Side-chain swaps in a nanobody against a putative Desulfovibrionaceae transcriptional regulator

A leucine on one of the target's helices lay at the centre of this site, surrounded by hydrophobic and small residues, with a glutamate nearby. The target was a putative transcriptional regulator from Desulfovibrionaceae, possibly a single domain of it. All structures and outcomes here were computed, not measured.

Target sequence: MQSSIPTNLTHLSRQERLRIWMQRKGITFTALARELDVTPNAVSKLCHQSTMPTRRHAALLGLGVPVELLPTPCDLKTGPKPRVQQSQPE

Starting nanobody: QVQLVESGGGLVQPGGSLRLSCAASRSLSRVIRMGWYRQAPGKERESVASHITLLGSEYADSVKGRFTISRDNAKNTVYLQMNSLKPEDTAVYYCTTLRADEVEPSWGQGTQVTVSS

Co-folded model of the target and the binder:
């Protein structure tokens, strides 16, 4: 049975696999939070969401978290219109 | 943002030792990953040693037991101790660091290591 479309079935979700990986490595959200200079609750929330800011994603990758266990990096603020590049402001 | 300057390379006989140093322009306290890469002529750059703050050190199979990565936070310096050097270790060695607040790692300019009898 494949569970690449995760629900809370007999197969583990991405978040559950992340917690298992962390447990096997002896890494806590507190330790990650210290390295990222945020609270443990903030890191836990970042990792639970479907996306996370690119800077946070890069830092967690740099700390060795497997990419398949992280949310998708995304810096989209909002707004559907394409970015319009204008002359450099002073 | 961080400038890295490698030193300690040179010519050494097989079986010899060298210690490479990598001086950083900023404190190493926010560095979450550091490493050494090397590039021999005509080859791709390859990871030699890396250290991730929460996971420890990893080494390429070809250097395990012979090379050791370390750092001295008081001196803002990353080291690569290279023992039992072989001709196949001849390469330019590059230091790299990644800080928690950076998206891309910083790289040094490299230092030449030549192992030849």
């Amino acid at each position: 049975m494949q569970s690449s479309i995760p629900t809370n079935l007999t197969h583990l979700s991405r978040q559950e696999r992340l917690r298992i990986w962390m447990q096997r490595k002896g890494i806590t959200f507190t330790a990650l939070a210290r390295e990222l200079d945020v609270t443990p609750n903030a890191v836990s929330k970042l990792c639970h969401q479907s996306t996370m800011p690119t800077r946070r994603h890069a830092a967690l990758l740099g700390l060795g978290v497997p990419v398949e266990l992280l949310p998708t990096p995304c810096d989209l603020k909002t707004g559907p219109k394409p970015r319009v590049q204008q002359s450099q402001p002073e | 943002q961080v400038q890295l300057v490698e030193s300690g390379g040179g010519l050494v006989q097989p079986g010899g030792s060298l210690r490479l140093s990598c001086a950083a322009s900023r404190s190493l306290s926010r560095v979450i990953r550091m490493g050494w890469y090397r590039q021999a002529p005509g080859k791709e750059r390859e990871s030699v040693a890396s250290h991730i703050t929460l996971l420890g050190s990893e080494y390429a199979d070809s250097v395990k037991g012979r090379f050791t990565i370390s750092r001295d936070n008081a001196k803002n310096t990353v080291y690569l101790q290279m023992n039992s050097l072989k001709p196949e270790d001849t390469a330019v060695y590059y230091c790299t660091t990644l800080r928690a607040d950076e998206v891309e790692p910083s790289w040094g300019q490299g230092t030449q290591v030549t192992v030849s009898s």

Numbering runs sequentially along each chain, not by an antibody scheme. Every swap was in the nanobody, and each round was compared with the parent, the best design up to that point.

1. Leu54Phe replaced a CDR2 leucine nestled among target Ile27, Ala31, Leu32, Glu35 and Leu63. Predicted binding fell sharply, and the parent stayed. The variant could not be placed reliably, suggesting that this hollow suited a branched side chain better than a broad, rigid ring.

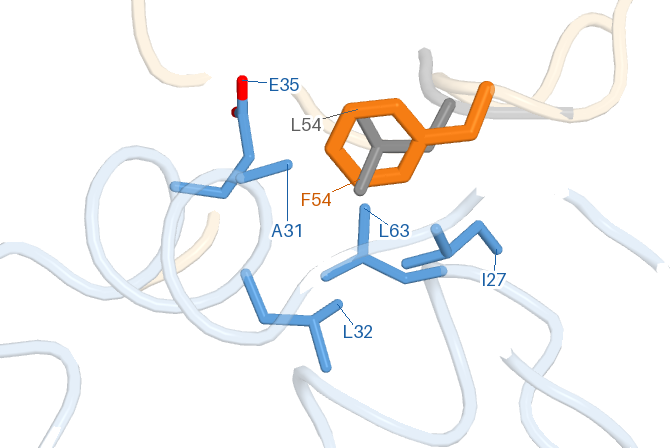
Leu54Phe among target Ile27, Ala31, Leu32, Glu35 and Leu63, with the old side chain gray, the new one orange and the target's residues blue. Here and below, any dashes link polar atoms that lie close in one sampled model; the text goes by what most predictions agree on, which may be fewer bonds.

2. Arg33Asn/Leu98Phe changed a CDR1 arginine that lay against target Gly62 and hydrogen-bonded to its backbone, and a CDR3 leucine that grazed target Ala58 and Gly62. The pair was predicted to boost affinity and was carried forward. Asn33 kept the hydrogen bond, Phe98 covered target Ala58, Ala59 and Gly62, and binder Ile32 reached target Glu35. Such small residues leave a flat surface that plausibly suited a ring, though neither swap was tried alone.

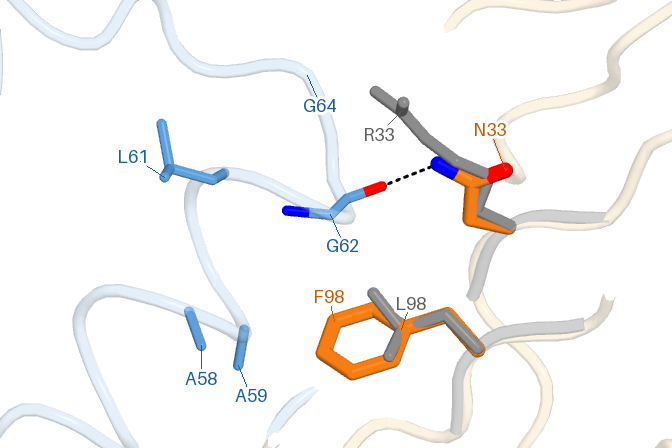
Arg33Asn/Leu98Phe near target Ala58, Ala59 and Gly62.

3. Asn33Tyr/Leu54Lys/Phe98Tyr altered the hydrogen bond to target Gly62, the leucine in the hollow and the ring over target Ala58 and Ala59. The computed effect on binding was negative, so the parent remained. The nanobody shifted: Tyr33 hydrogen-bonded to target Glu16 and Tyr98 to target Arg24, while Lys54 found no lasting partner. The cost of burying a charge may have displaced it from the original site.

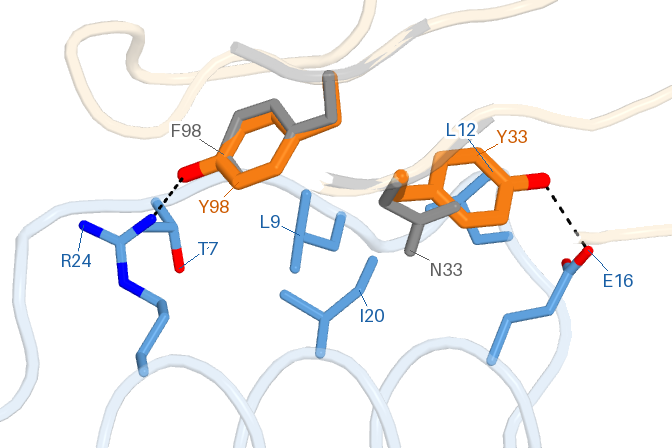
Asn33Tyr and Phe98Tyr near target Glu16, Ile20 and Arg24, with the old binder laid onto the new pose.

4. Ile52Leu/Phe98Arg/Ala100Leu changed CDR2 Ile52, on target Leu63, along with Phe98 and CDR3 Ala100, on target Leu36. The variant fell far short of the parent in predicted binding and was dropped. Leu52 kept its contact and Leu100 added target Glu35, but Arg98 only skimmed the flat patch, and binder Leu54 lost target Ile27. The lost packing probably outweighed the additions.

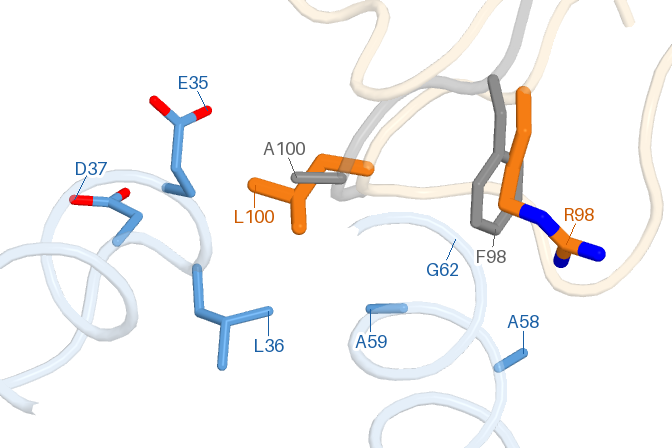
Phe98Arg and Ala100Leu near target Glu35, Leu36, Ala58 and Gly62.

5. Ile52Thr/Phe98Val shrank the side chains on target Leu63 and the flat patch. Modelling suggested that this severely hindered recognition, and the parent was kept. No dependable complex emerged, perhaps because both swaps withdrew hydrophobic surface.

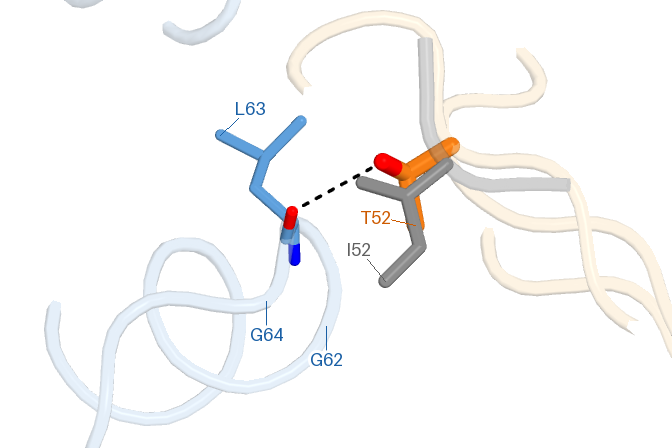
Ile52Thr beside target Gly62, Leu63 and Gly64.

6. Ile32Trp/Asn33Gly/Val103Leu changed CDR1 Ile32, which touched target Glu35, Ala59, Gly62 and Leu63, the neighbouring Asn33, and CDR3 Val103, on target Arg55. The computed result was a large loss, and the swaps were discarded. The variant's position was uncertain. Tryptophan may have been too bulky, or glycine may have loosened the loop.

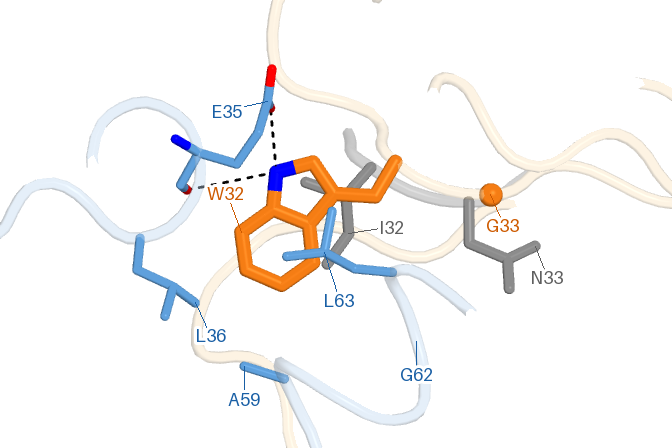
Ile32Trp and Asn33Gly near target Glu35, Ala59, Gly62 and Leu63.

7. Leu54Arg/Phe98His put polar side chains in place of those in the hollow and on the flat patch. Predicted binding dropped steeply, leaving the parent in place. No convincing pose was found. Although target Glu35 offered an opposite charge, the mostly nonpolar hollow was probably a poor home for arginine.

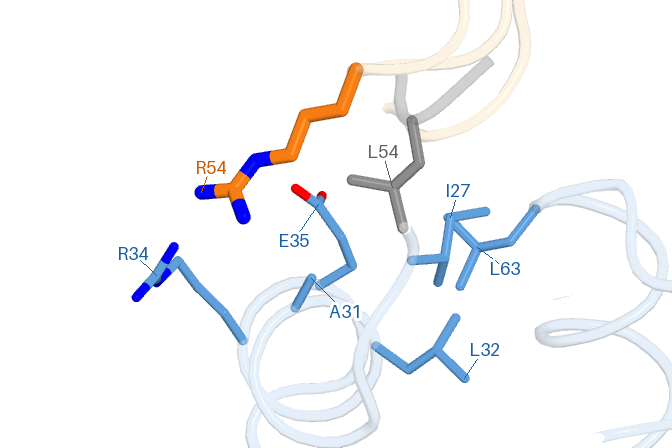
Leu54Arg, laid onto the earlier design's pose, near target Ile27, Leu32, Glu35 and Leu63.

8. Leu54Thr/Ala100Arg changed the leucine in the hollow and the alanine against target Leu36. The pair was expected to reduce affinity greatly and was not kept. The complex was poorly defined. Threonine may have underfilled the hollow, while arginine brought a charge toward a hydrophobic neighbour.

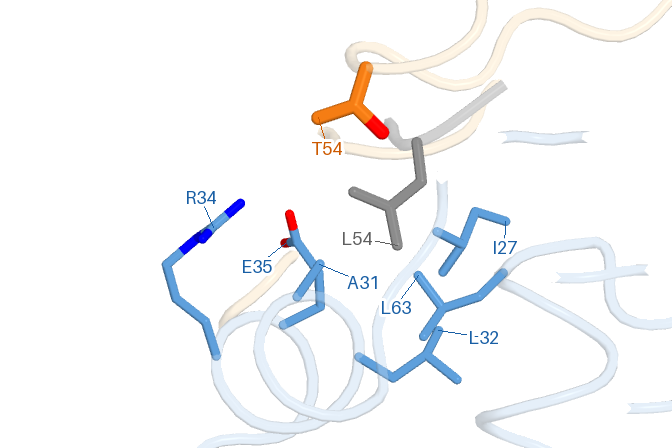
Leu54Thr among target Ile27, Ala31, Leu32 and Leu63.

9. Pro105Glu replaced a CDR3 proline with no persistent target contact. Its predicted effect on binding was strongly negative, and the proline stayed. Glu105 had no lasting contact either, so contacts did not explain the result. The proline may have helped shape the loop.

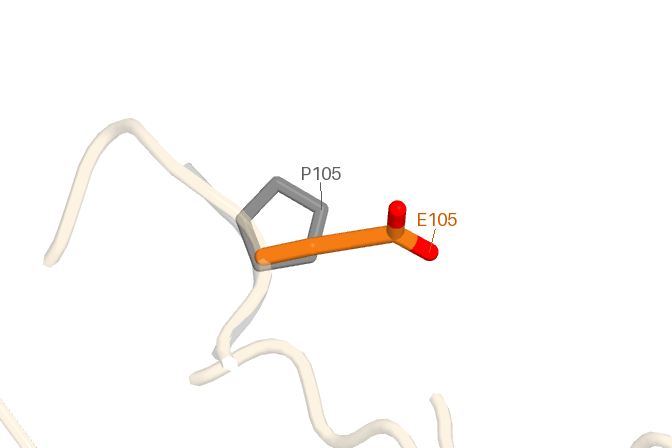
Pro105Glu, with no target residue close enough to be drawn.

10. Thr53Val changed a CDR2 threonine resting on target Glu35. The variant outperformed the parent in predicted binding and took its place. Val53 touched the same residue. Exchanging a hydroxyl for a methyl kept the shape and probably suited the nonpolar stem of the glutamate.

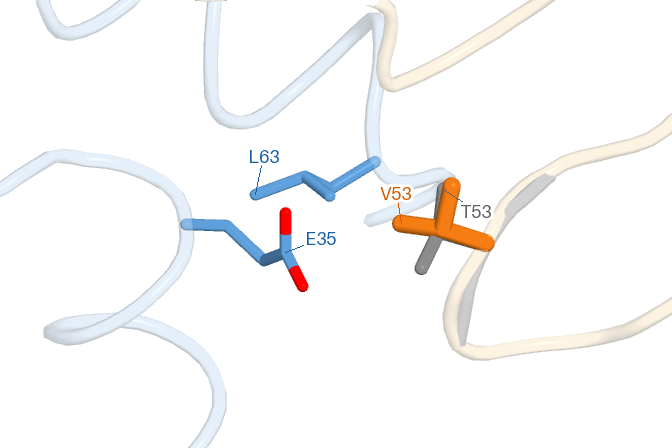
Thr53Val beside target Glu35 and Leu63.

11. Ile32Val/Val103Ile shortened the side chain then touching target Ala59, Gly62 and Leu63, and lengthened the one on target Arg55. Modelling suggested poorer recognition, so the parent stood. Val32 retained only target Leu63, and Ile103 traded target Arg55 for Ala58. Reduced coverage by CDR1 was a plausible cause.

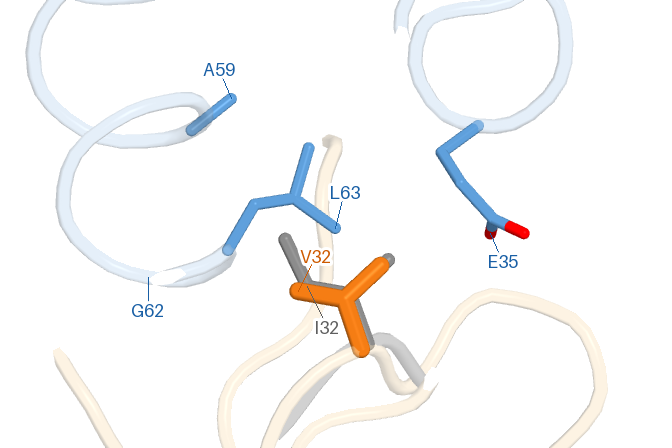
Ile32Val near target Ala59, Gly62 and Leu63.

12. Ile32Tyr/Met34Tyr/Ile52Val changed that same isoleucine, a CDR1 methionine with no regular target contact, and the isoleucine on target Leu63. The computed result was a gain, and the variant became the parent. Tyr32 kept the earlier contacts and extended to target Glu35 and Leu36. Tyr34 stayed off the target, and Val52 still met target Leu63. The ring's wider reach may have helped, but the swaps were not separated.

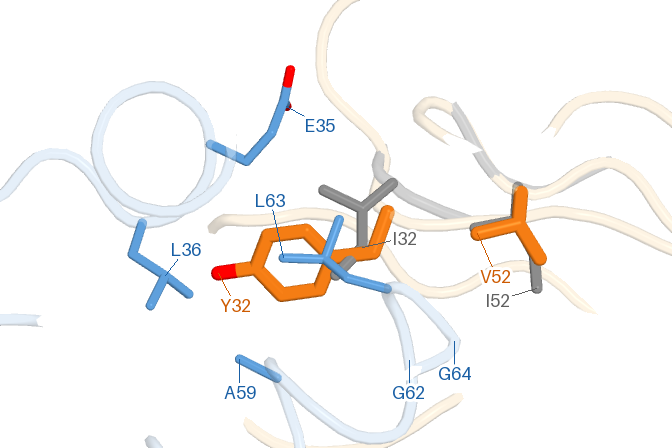
Ile32Tyr and Ile52Val near target Glu35, Leu36, Ala59 and Leu63.

13. Val52Ile/Phe98Leu/Val103Leu altered the side chains on target Leu63, the flat patch and target Arg55. Predicted binding went far down, and the parent was retained. Ile52 added target Gly64 and Leu103 stayed on target Arg55, but Leu98 merely brushed target Gly62. This again suggested that the patch favored a ring.

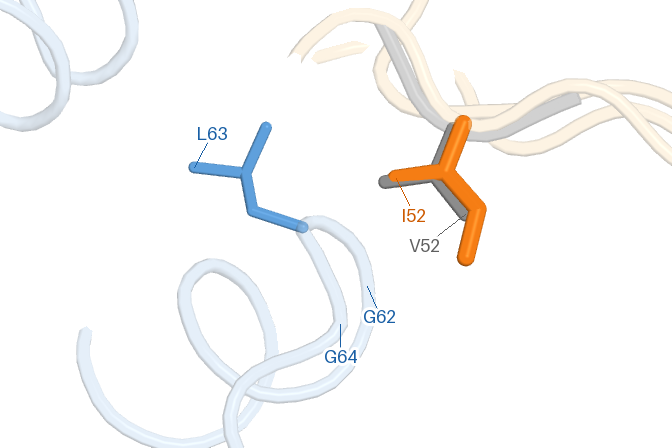
Val52Ile beside target Gly62, Leu63 and Gly64.

14. Arg30Phe/Leu55Trp replaced a CDR1 arginine hydrogen-bonded to the backbone of target Glu35, and a CDR2 leucine against target Lys25, Ile27 and Gly64. The pair was predicted to cut affinity sharply and was set aside. Trp55 additionally reached target Trp21, and binder Glu58 formed a salt bridge with target Lys25. However, Phe30 lost hold of the target and binder Leu54 lost target Ile27, which apparently mattered more.

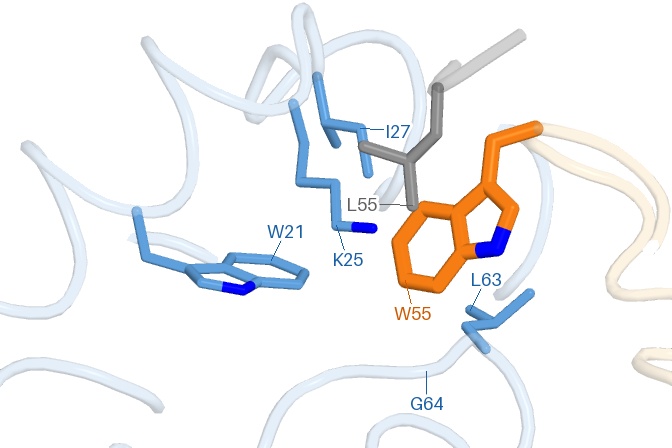
Leu55Trp near target Trp21, Lys25, Ile27 and Gly64.

15. Tyr32Ile/Val52Ile/Ser57Thr reverted the tyrosine spanning target Glu35 to Leu63 and the valine on target Leu63, and changed a CDR2 serine without stable contact. The computed effect on binding was heavily negative, so the parent held. Ile32 no longer reached target Glu35 or Leu36, while Ile52 touched target Leu63 and Thr57 stayed clear. This supported, without isolating, a contribution from Tyr32.

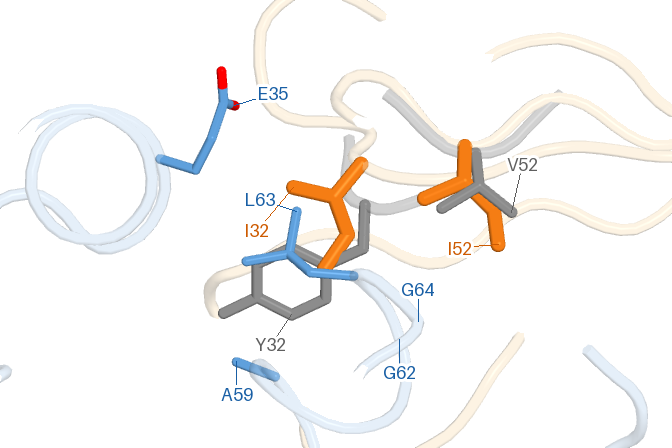
Tyr32Ile and Val52Ile near target Glu35, Ala59 and Leu63, with the old binder laid onto the new pose.

16. Val103Tyr enlarged the side chain against target Arg55. The variant badly underperformed the parent in predicted binding and was dropped. It had no trustworthy pose. Tyrosine often stacks with arginine, but there may have been too little room here.

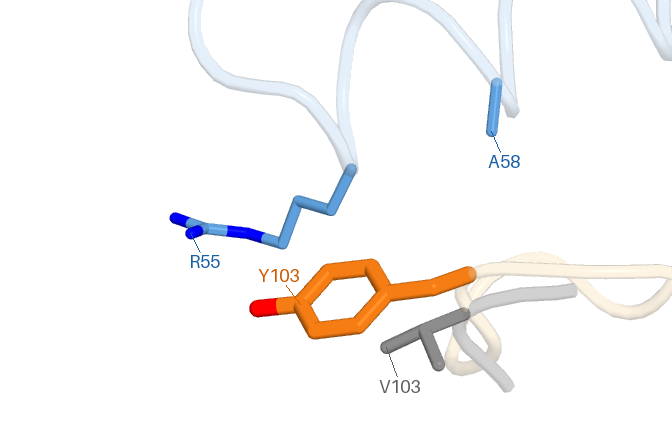
Val103Tyr, laid onto the earlier design's pose, near target Arg55 and Ala58.

17. Val53Trp changed the valine on target Glu35. Modelling suggested greatly impaired recognition, and the valine stayed. No reliable placement emerged. Since valine had improved on threonine, this position seemed to favor a side chain both nonpolar and compact.

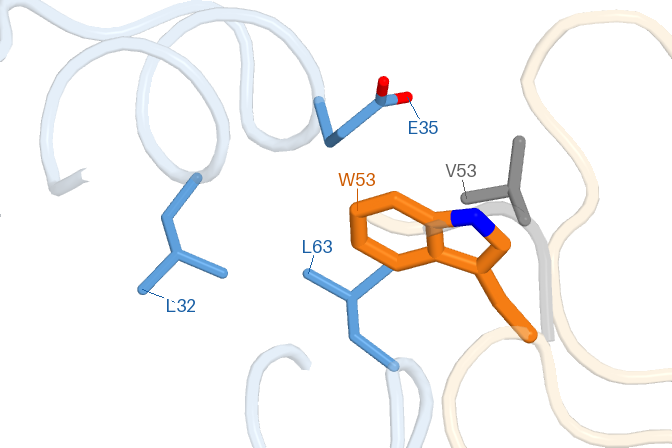
Val53Trp near target Leu32, Glu35 and Leu63.

The best design came from round 12 and carried Ile32Tyr/Arg33Asn/Met34Tyr/Ile52Val/Thr53Val/Leu98Phe. Its predicted binding was far better than the start's, and its interface was modelled with confidence.

Final nanobody: QVQLVESGGGLVQPGGSLRLSCAASRSLSRVYNYGWYRQAPGKERESVASHVVLLGSEYADSVKGRFTISRDNAKNTVYLQMNSLKPEDTAVYYCTTFRADEVEPSWGQGTQVTVSS

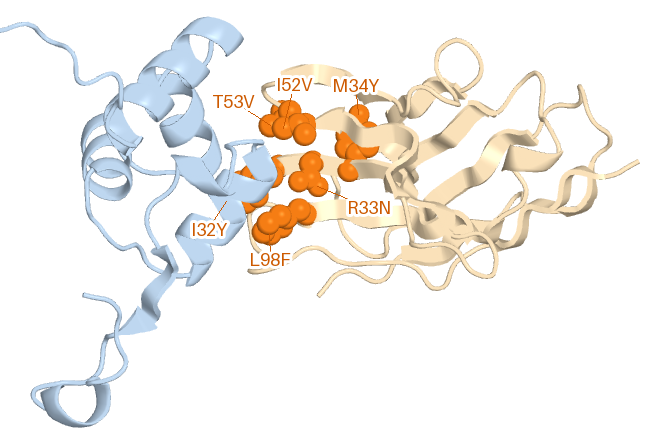
The final complex, with the target pale blue, the binder pale orange and the side chains that differ from the start as orange spheres.

For this target, the predictions favored closely fitted hydrophobic packing around its Leu63. In CDR2, that meant Leu54 in the hollow, compact valines at 52 and 53, and Leu55 beside target Ile27. They favored Tyr32 reaching to target Leu36, Phe98 over target Ala58, Ala59 and Gly62, and a small Val103 against target Arg55. Arg30 and Asn33 supplied hydrogen bonds to the target's backbone. Several of these preferences rested on combined swaps.

The predictions disfavored aromatic, charged or small polar replacements at binder position 54, large rings at 53 and 103, smaller or more polar side chains at 98, and glutamate in place of Pro105. Extra contacts at the rim did not appear to repay lost packing at the centre.